Researcher: The site on this flavin reductase like domain-containing protein from Pseudomonadota mixes nonpolar patches with charged side chains, hydroxyls and exposed backbone. How does a minibinder cover the greasy parts while giving the polar groups partners?

The target sequence is: MTALSRVAGRTSGSARFKLGMRSLVGGVTVIGAHGTDGHPVGLTATAVSSLSADPPSLLVCVNRQSTIAAALVAGAAFSVNVLTEAQTDVAQAFGGQRPVRGTSRFAFGNWLRSADSEVPLLHGCRVAFECVVADLHDWATHHIVIGTVADIHFFDAEAGPLAYADGEYKVIRPLTPGT

The starting binder is: MSEFEKLKKEFKEMMKSFGKLIYEVEVEDLEELIIVLEALLKNNDFTPEEKKEIKELLEKVKKAYAKE

Predicted complex (target, then binder):
């Protein structure tokens, strides 16, 4: 850590930025959608934020070159599946950290098809938000996708969440330990 | 038919007979098929008999992969 910090002080701005962003803990999700070819697509993401409670809205930031970016157009349905600490293999499959691609990634996890929108929903995740793209903004390499929340599926909200920080997956513990 | 194509066909027929995947899973090589089969073994929806079939196919695929 200390030696890495000294090296980071001499790297390019992009590499230094990525290193700094590792200090920001993120909740791990998988975004699911239907691809333009009708097959499911998904992407591991931590760039997810609550936006409004009225109407219920969130945002996600996706790389424009990701396979899911083409599916996230105005009016399209998508899901945000909040992972448990037991679903690290799912996060890795949809994050490109395993040698799986396309629909083979969906062998990781127990996926359901929404009755209303047919988007992929991850059974056994903490909560899945079923969303509709309301607005899109382009910035540099990414889209900011604003989604209204059409439905919420509480599968296992009591399970511990999966976090990402310092370049690795982590579990979360209370600030004040129980007795 | 290549050994990969034979094993891929066996995989598809096995999964069709189980009737539990809602998405068709496409694999492109033996390594990917190993990884998919290992992921499916973690799925608690399969019966002990189905898991036995998955394990048997996994061993066939591992043997084929080792010969590459």
């Amino acid at each position: 850590m200390t030696a890495l910090s000294r090296v980071a002080g001499r790297t390019s701005g992009s590499a230094r930025f990525k290193l700094g962003m590792r200090s920001l803990v993120g909740g791990v999700t998988v975004i699911g959608a239907h691809g333009t070819d009708g097959h499911p697509v998904g992407l591991t993401a931590t760039a997810v934020s609550s936006l409004s409670a009225d109407p219920p809205s969130l945002l996600v930031c996706v790389n424009r070159q990701s396979t899911i970016a083409a599916a996230l157009v105005a009016g399209a349905a998508f899901s945000v599946n909040v992972l448990t600490e037991a679903q690290t293999d799912v996060a890795q499959a949809f994050g490109g950290q395993r040698p799986v691609r396309g629909t083979s990634r969906f062998a990781f996890g127990n996926w359901l098809r929404s009755a209303d929108s047919e988007v992929p929903l991850l059974h056994g995740c903490r909560v899945a938000f079923e969303c509709v793209v309301a607005d899109l903004h382009d910035w540099a390499t990414h889209h900011i996708v604003i989604g209204t929340v059409a439905d919420i599926h509480f599968f296992d909200a009591e399970a511990g969440p999966l976090a990402y920080a310092d370049g690795e997956y982590k579990v979360i513990r209370p600030l004040t330990p129980g007795t | 038919m290549s050994e990969f194509e034979k094993l891929k066909k066996e995989f598809k027929e096995m999964m069709k007979s189980f009737g539990k995947l809602i998405y068709e899973v496409e694999v492109e090589d033996l390594e990917e098929l190993i990884i998919v089969l290992e992921a499916l073994l973690k799925n608690n929806d399969f019966t002990p008999e189905e898991k036995k079939e998955i394990k048997e196919l996994l061993e066939k695929v591992k043997k084929a992969y080792a010969k590459e």

Modeller: A binder loop and the second helix share that job. All structures and binding effects here are predictions, so experiments might show something different.

Researcher: What happens with Tyr23Glu and Glu26Tyr in that loop?

Modeller: Tyr23 rests against the target's Pro40, Phe106, Trp111, Arg113 and Pro120, while Glu26's backbone hydrogen-bonds to target Thr103. The mutant is a far poorer predicted binder than the starting design, our first template. It has no reliable placement. Putting a charge into a largely nonpolar pocket is probably costly, but either change could be responsible.

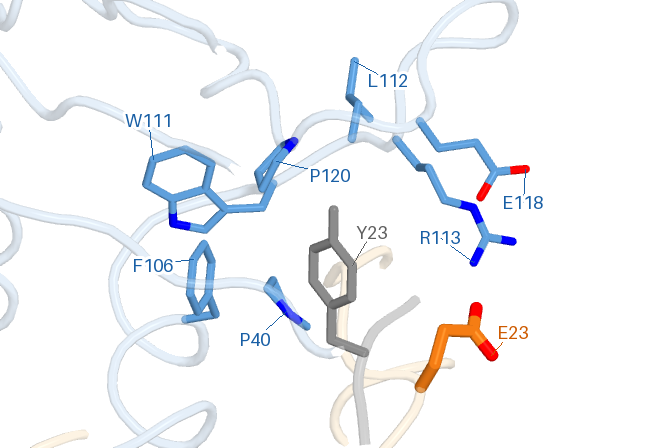
Tyr23Glu, with the old side chain gray, the new one orange, and target residues including Pro40, Trp111 and Pro120 blue. Only one of the repeated predictions is pictured each time, with dashes for its possible hydrogen bonds; a bond that most other predictions lack is treated as absent in the text.

Researcher: And Glu32Asp with Leu40Trp, on the second helix?

Modeller: Glu32 touches target Val100, hydrogen-bonds to Ser104 and the Arg101 backbone, and forms a salt bridge with Arg101. Binder Leu40 touches target Ala107. Predicted binding is far weaker, with no dependable bound arrangement. Aspartate may be too short, tryptophan too bulky, or both.

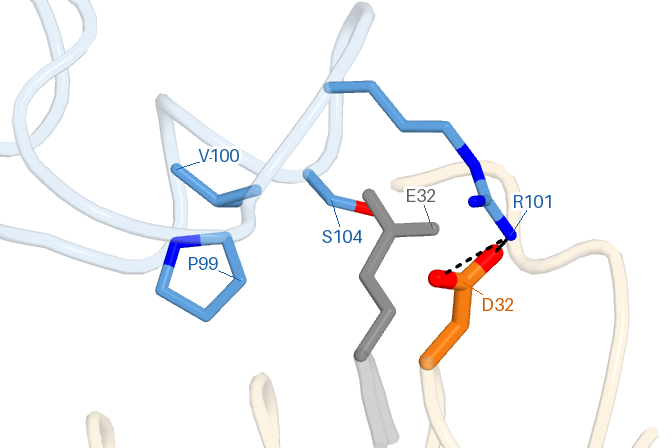
Glu32Asp beside target Val100, Arg101 and Ser104.

Researcher: What about Val25Ile?

Modeller: This loop valine sits against target Ser104. The mutant is more likely to bind, by the model, and becomes the template. Isoleucine also reaches target Ala107, as does binder Ala39 now, so the extra carbon probably fills a gap.

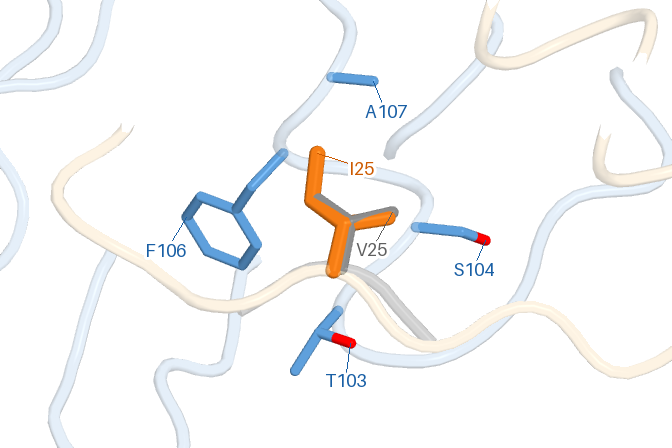
Val25Ile near target Ser104, Phe106 and Ala107.

Researcher: How does Ile22Tyr with Lys42Arg fare?

Modeller: Loop residue Ile22 lies along the target strand at Trp111, Leu112 and Arg113, with a backbone hydrogen bond to Arg113. Helix residue Lys42 only grazes target Asp89. Predicted binding is about the same, so the template stays. Tyr22 loses the Trp111 contact and the hydrogen bond, while Arg42 forms a salt bridge with Asp89 but approaches the target's positive Arg98. Gains and losses may cancel.

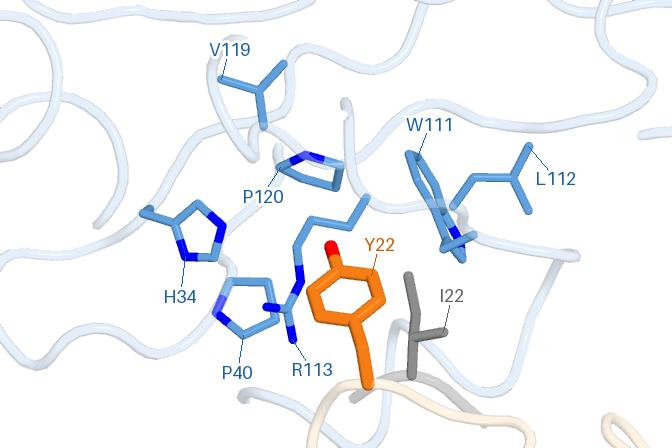
Ile22Tyr with target Trp111, Leu112, Arg113 and their neighbours.

Researcher: And Ile22Gln alone?

Modeller: It replaces the same isoleucine on the target strand. This is a better predicted binder and the new template. Glutamine gives up target Trp111 but keeps the other contacts and adds a hydrogen bond to the Arg113 backbone. An amide suits exposed backbone, which may explain the gain, though neighbouring loop contacts also shift.

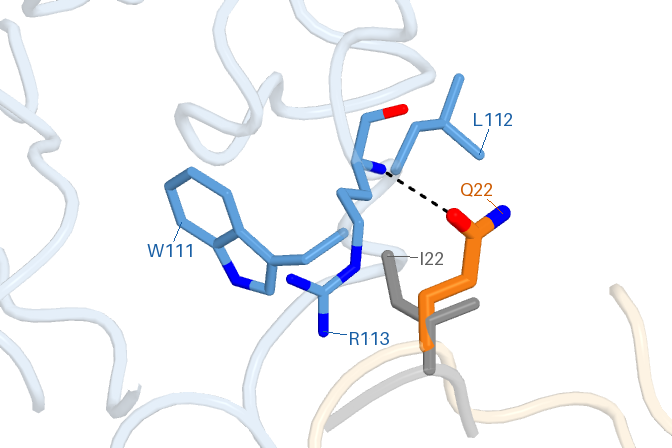
Ile22Gln alongside target Trp111, Leu112 and Arg113.

Researcher: What do Glu32Leu and Ile35Leu do?

Modeller: Glu32 hydrogen-bonds to target Arg101 and Ser104, and Ile35, a helical turn away, covers target Pro99, Val100 and Phe108. By the model, the mutant is far less likely to bind. No convincing complex emerges. Leucine cannot make glutamate's side-chain hydrogen bonds, a plausible cause, though altered branching at 35 may contribute.

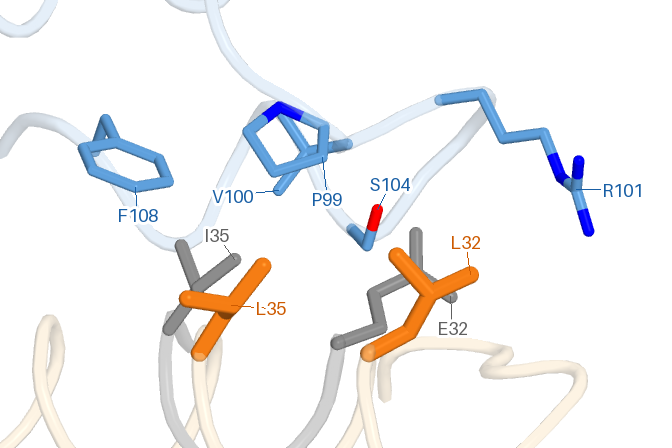
Glu32Leu and Ile35Leu facing target Pro99, Val100, Arg101, Ser104 and Phe108.

Researcher: What about Glu32Asp with Val36Thr?

Modeller: Glu32 holds those same bonds, and helix residue Val36 contacts target Ser104 and Ala107. Predicted binding is weaker. Both new residues hydrogen-bond to Ser104, but their predecessors' contacts with target Val100, Arg101 and Ala107 disappear. Keeping the charge apparently cannot make up for lost reach and nonpolar packing.

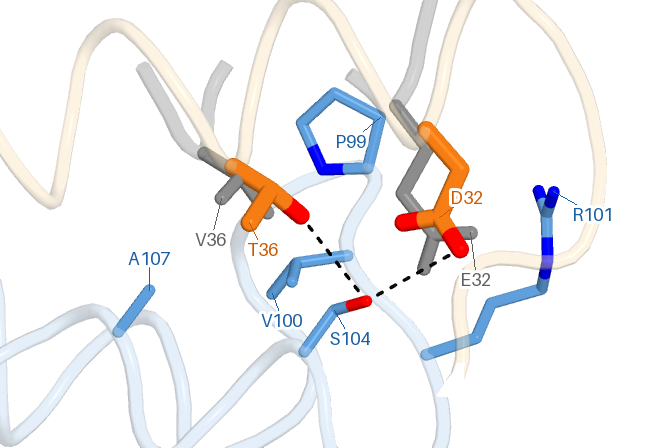
Glu32Asp and Val36Thr near target Arg101, Ser104 and Ala107.

Researcher: And Glu26Leu?

Modeller: Glu26 meets target Thr103 through a backbone hydrogen bond. The result is a far poorer predicted binder that cannot be placed with confidence. Leucine has the same backbone, so the contacts do not explain this.

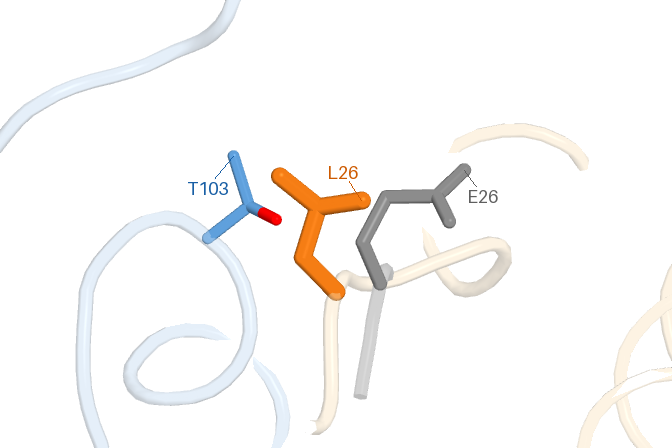
Glu26Leu next to target Thr103.

Researcher: What comes of Glu24Lys with Glu32Pro?

Modeller: Loop residue Glu24 just brushes target Thr103, while Glu32 bonds to target Arg101 and Ser104. The model rates this mutant less likely to bind. Lys24 remains peripheral, and Pro32 only skims target Pro99 and Val100. The lost hydrogen bonds are a likely cause, and proline may also disturb the helix.

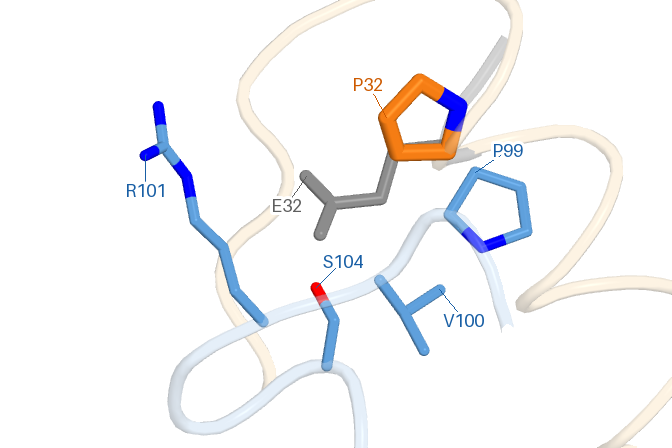
Glu32Pro opposite target Pro99, Val100, Arg101 and Ser104.

Researcher: And Glu24Arg with Asn43Thr?

Modeller: Both loop residues make only glancing contact, Glu24 with target Thr103 and Asn43 with target Gly109 and Asn110. Predicted binding comes out weaker. Thr43 gains hydrogen bonds to the target backbone at Ala107 and Gly109, while Arg24 makes nothing firm. Binder Gln22 loses target Leu112, and binder Tyr23 loses target Arg113 and Glu118, which may outweigh the gains.

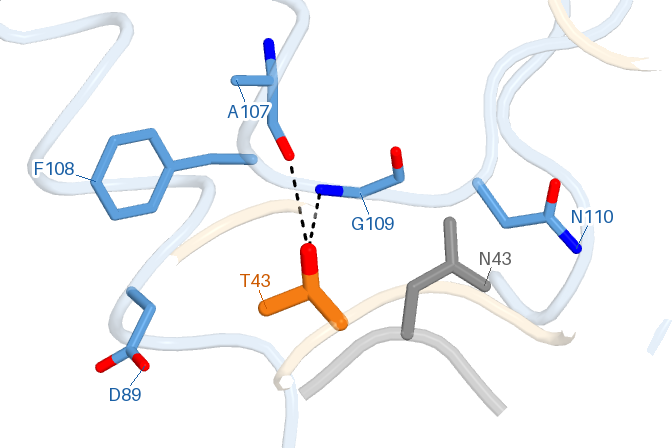
Asn43Thr near target Ala107, Gly109 and Asn110.

Researcher: How about Ile25Leu with Asp45Ile?

Modeller: Ile25 touches target Ser104 and Ala107, and Asp45, in the loop after the second helix, hydrogen-bonds to target Asn110. Predicted binding is stronger, and both changes enter the template. Leu25 additionally reaches target Phe106, and Ile45 trades the hydrogen bond for packing against Asn110. Binder Glu24 and Asn43 gain hydrogen bonds to target Thr103 and Gly109, respectively. A closer fit seems likely, but neither change can be credited alone.

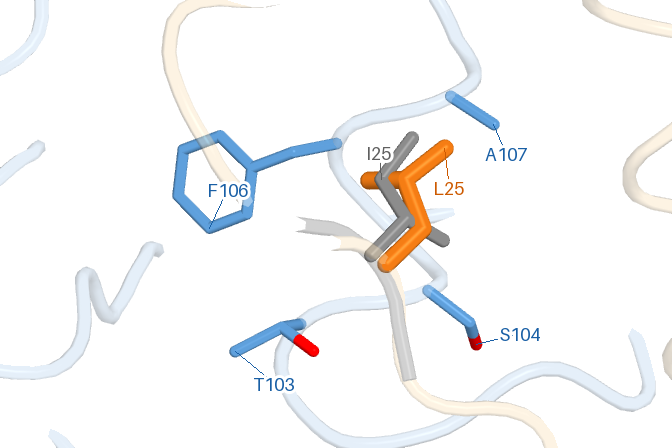
Ile25Leu beside target Ser104, Phe106 and Ala107.

Researcher: What does Tyr23Trp do?

Modeller: Tyr23 now sits among target Pro40, Trp111, Arg113 and Pro120. The mutant is about as likely to bind, by the model, and tyrosine stays. Tryptophan adds contacts with target His34 and Leu112, so the pocket seems to accept a larger ring without rewarding it.

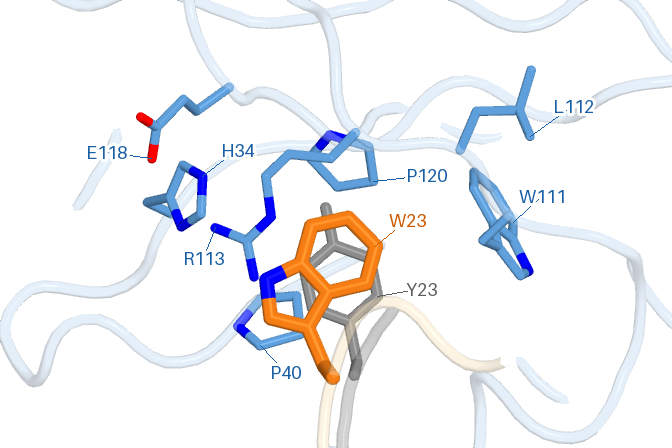
Tyr23Trp among target residues including His34, Pro40, Trp111 and Leu112.

Researcher: And Lys16Arg?

Modeller: Lys16, on the first helix, has no persistent contact with the target. Predicted binding is essentially unchanged, and the template keeps lysine. Arginine finds no lasting partner either, presumably because the position lies away from the interface.

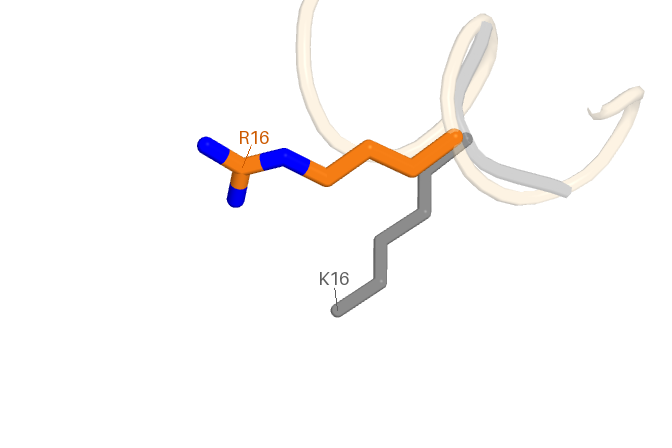
Lys16Arg, with no target residue close enough to draw.

Researcher: What about Glu32Tyr?

Modeller: In this template Glu32 touches target Val100, hydrogen-bonds to Ser104 and the Arg101 backbone, and pairs with Arg101's charge. The mutant is a far poorer predicted binder. Tyrosine merely leans on Arg101, while binder Ile35 and Val36 lose target Phe108 and Ala107, respectively. The ring probably both breaks the polar network and unseats the helix.

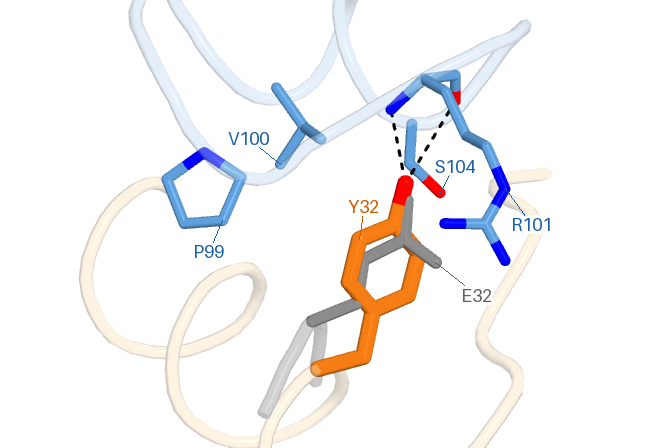
Glu32Tyr facing target Val100, Arg101 and Ser104.

Researcher: And Asp29Leu?

Modeller: Loop residue Asp29 forms a salt bridge with target Arg101. Predicted binding is far weaker, and no trustworthy placement is found. Leucine cannot pair with that charge, which suggests the salt bridge matters.

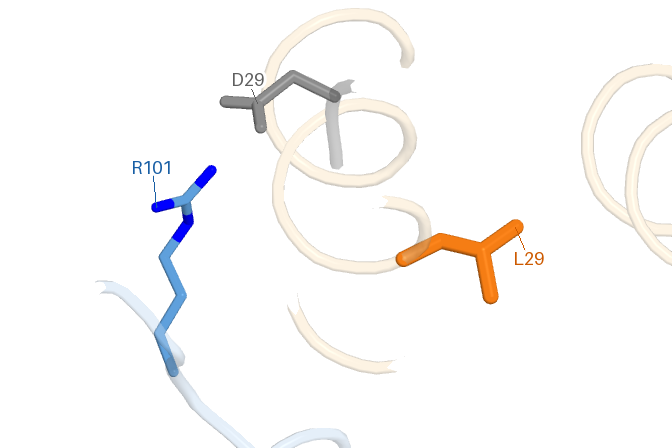
Asp29Leu, laid onto the template's pose, beside target Arg101.

Researcher: Which design is best overall?

Modeller: The one carrying Ile22Gln, Val25Leu and Asp45Ile. It is a far better predicted binder than the start, with a confidently modelled interface.

Its sequence is: MSEFEKLKKEFKEMMKSFGKLQYELEVEDLEELIIVLEALLKNNIFTPEEKKEIKELLEKVKKAYAKE

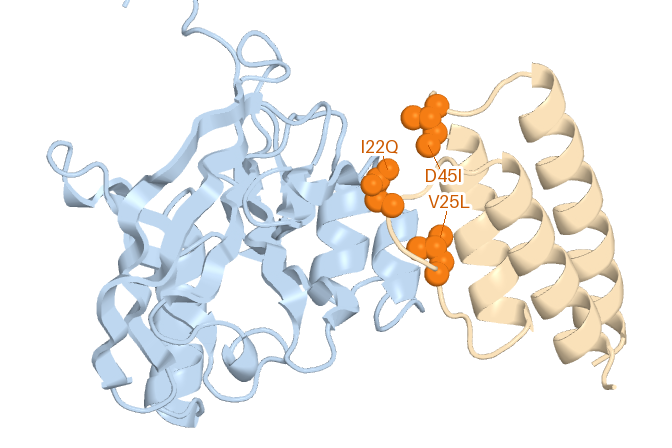
The final complex, with the target pale blue, the binder pale orange, and side chains that differ from the start as orange spheres.

Researcher: So what does this target want from a binder?

Modeller: The predictions favor acidic side chains around target Arg101: aspartate at binder position 29 and glutamate at 32, which also reaches target Ser104. Every mutant replacing either fares worse, though several carry a second change.

They also favor an aromatic ring at binder 23 against target Pro40, Trp111 and Pro120, glutamine at 22 along the target strand, and an aliphatic side chain larger than valine at 25. Leucine there is favored together with isoleucine at 45. Nonpolar binder residues 35, 36, 39 and 40 cover the patch around target Val100, Ala107 and Phe108, although their individual contributions are not isolated.

Avoid shortening or neutralizing binder Glu32, removing the charge at 29, or swapping Glu26 for a bulky hydrophobic residue, even though its contact is through backbone. Extra contacts alone do not ensure stronger predicted binding, especially when the loop at 22 and 23 loses some of its own.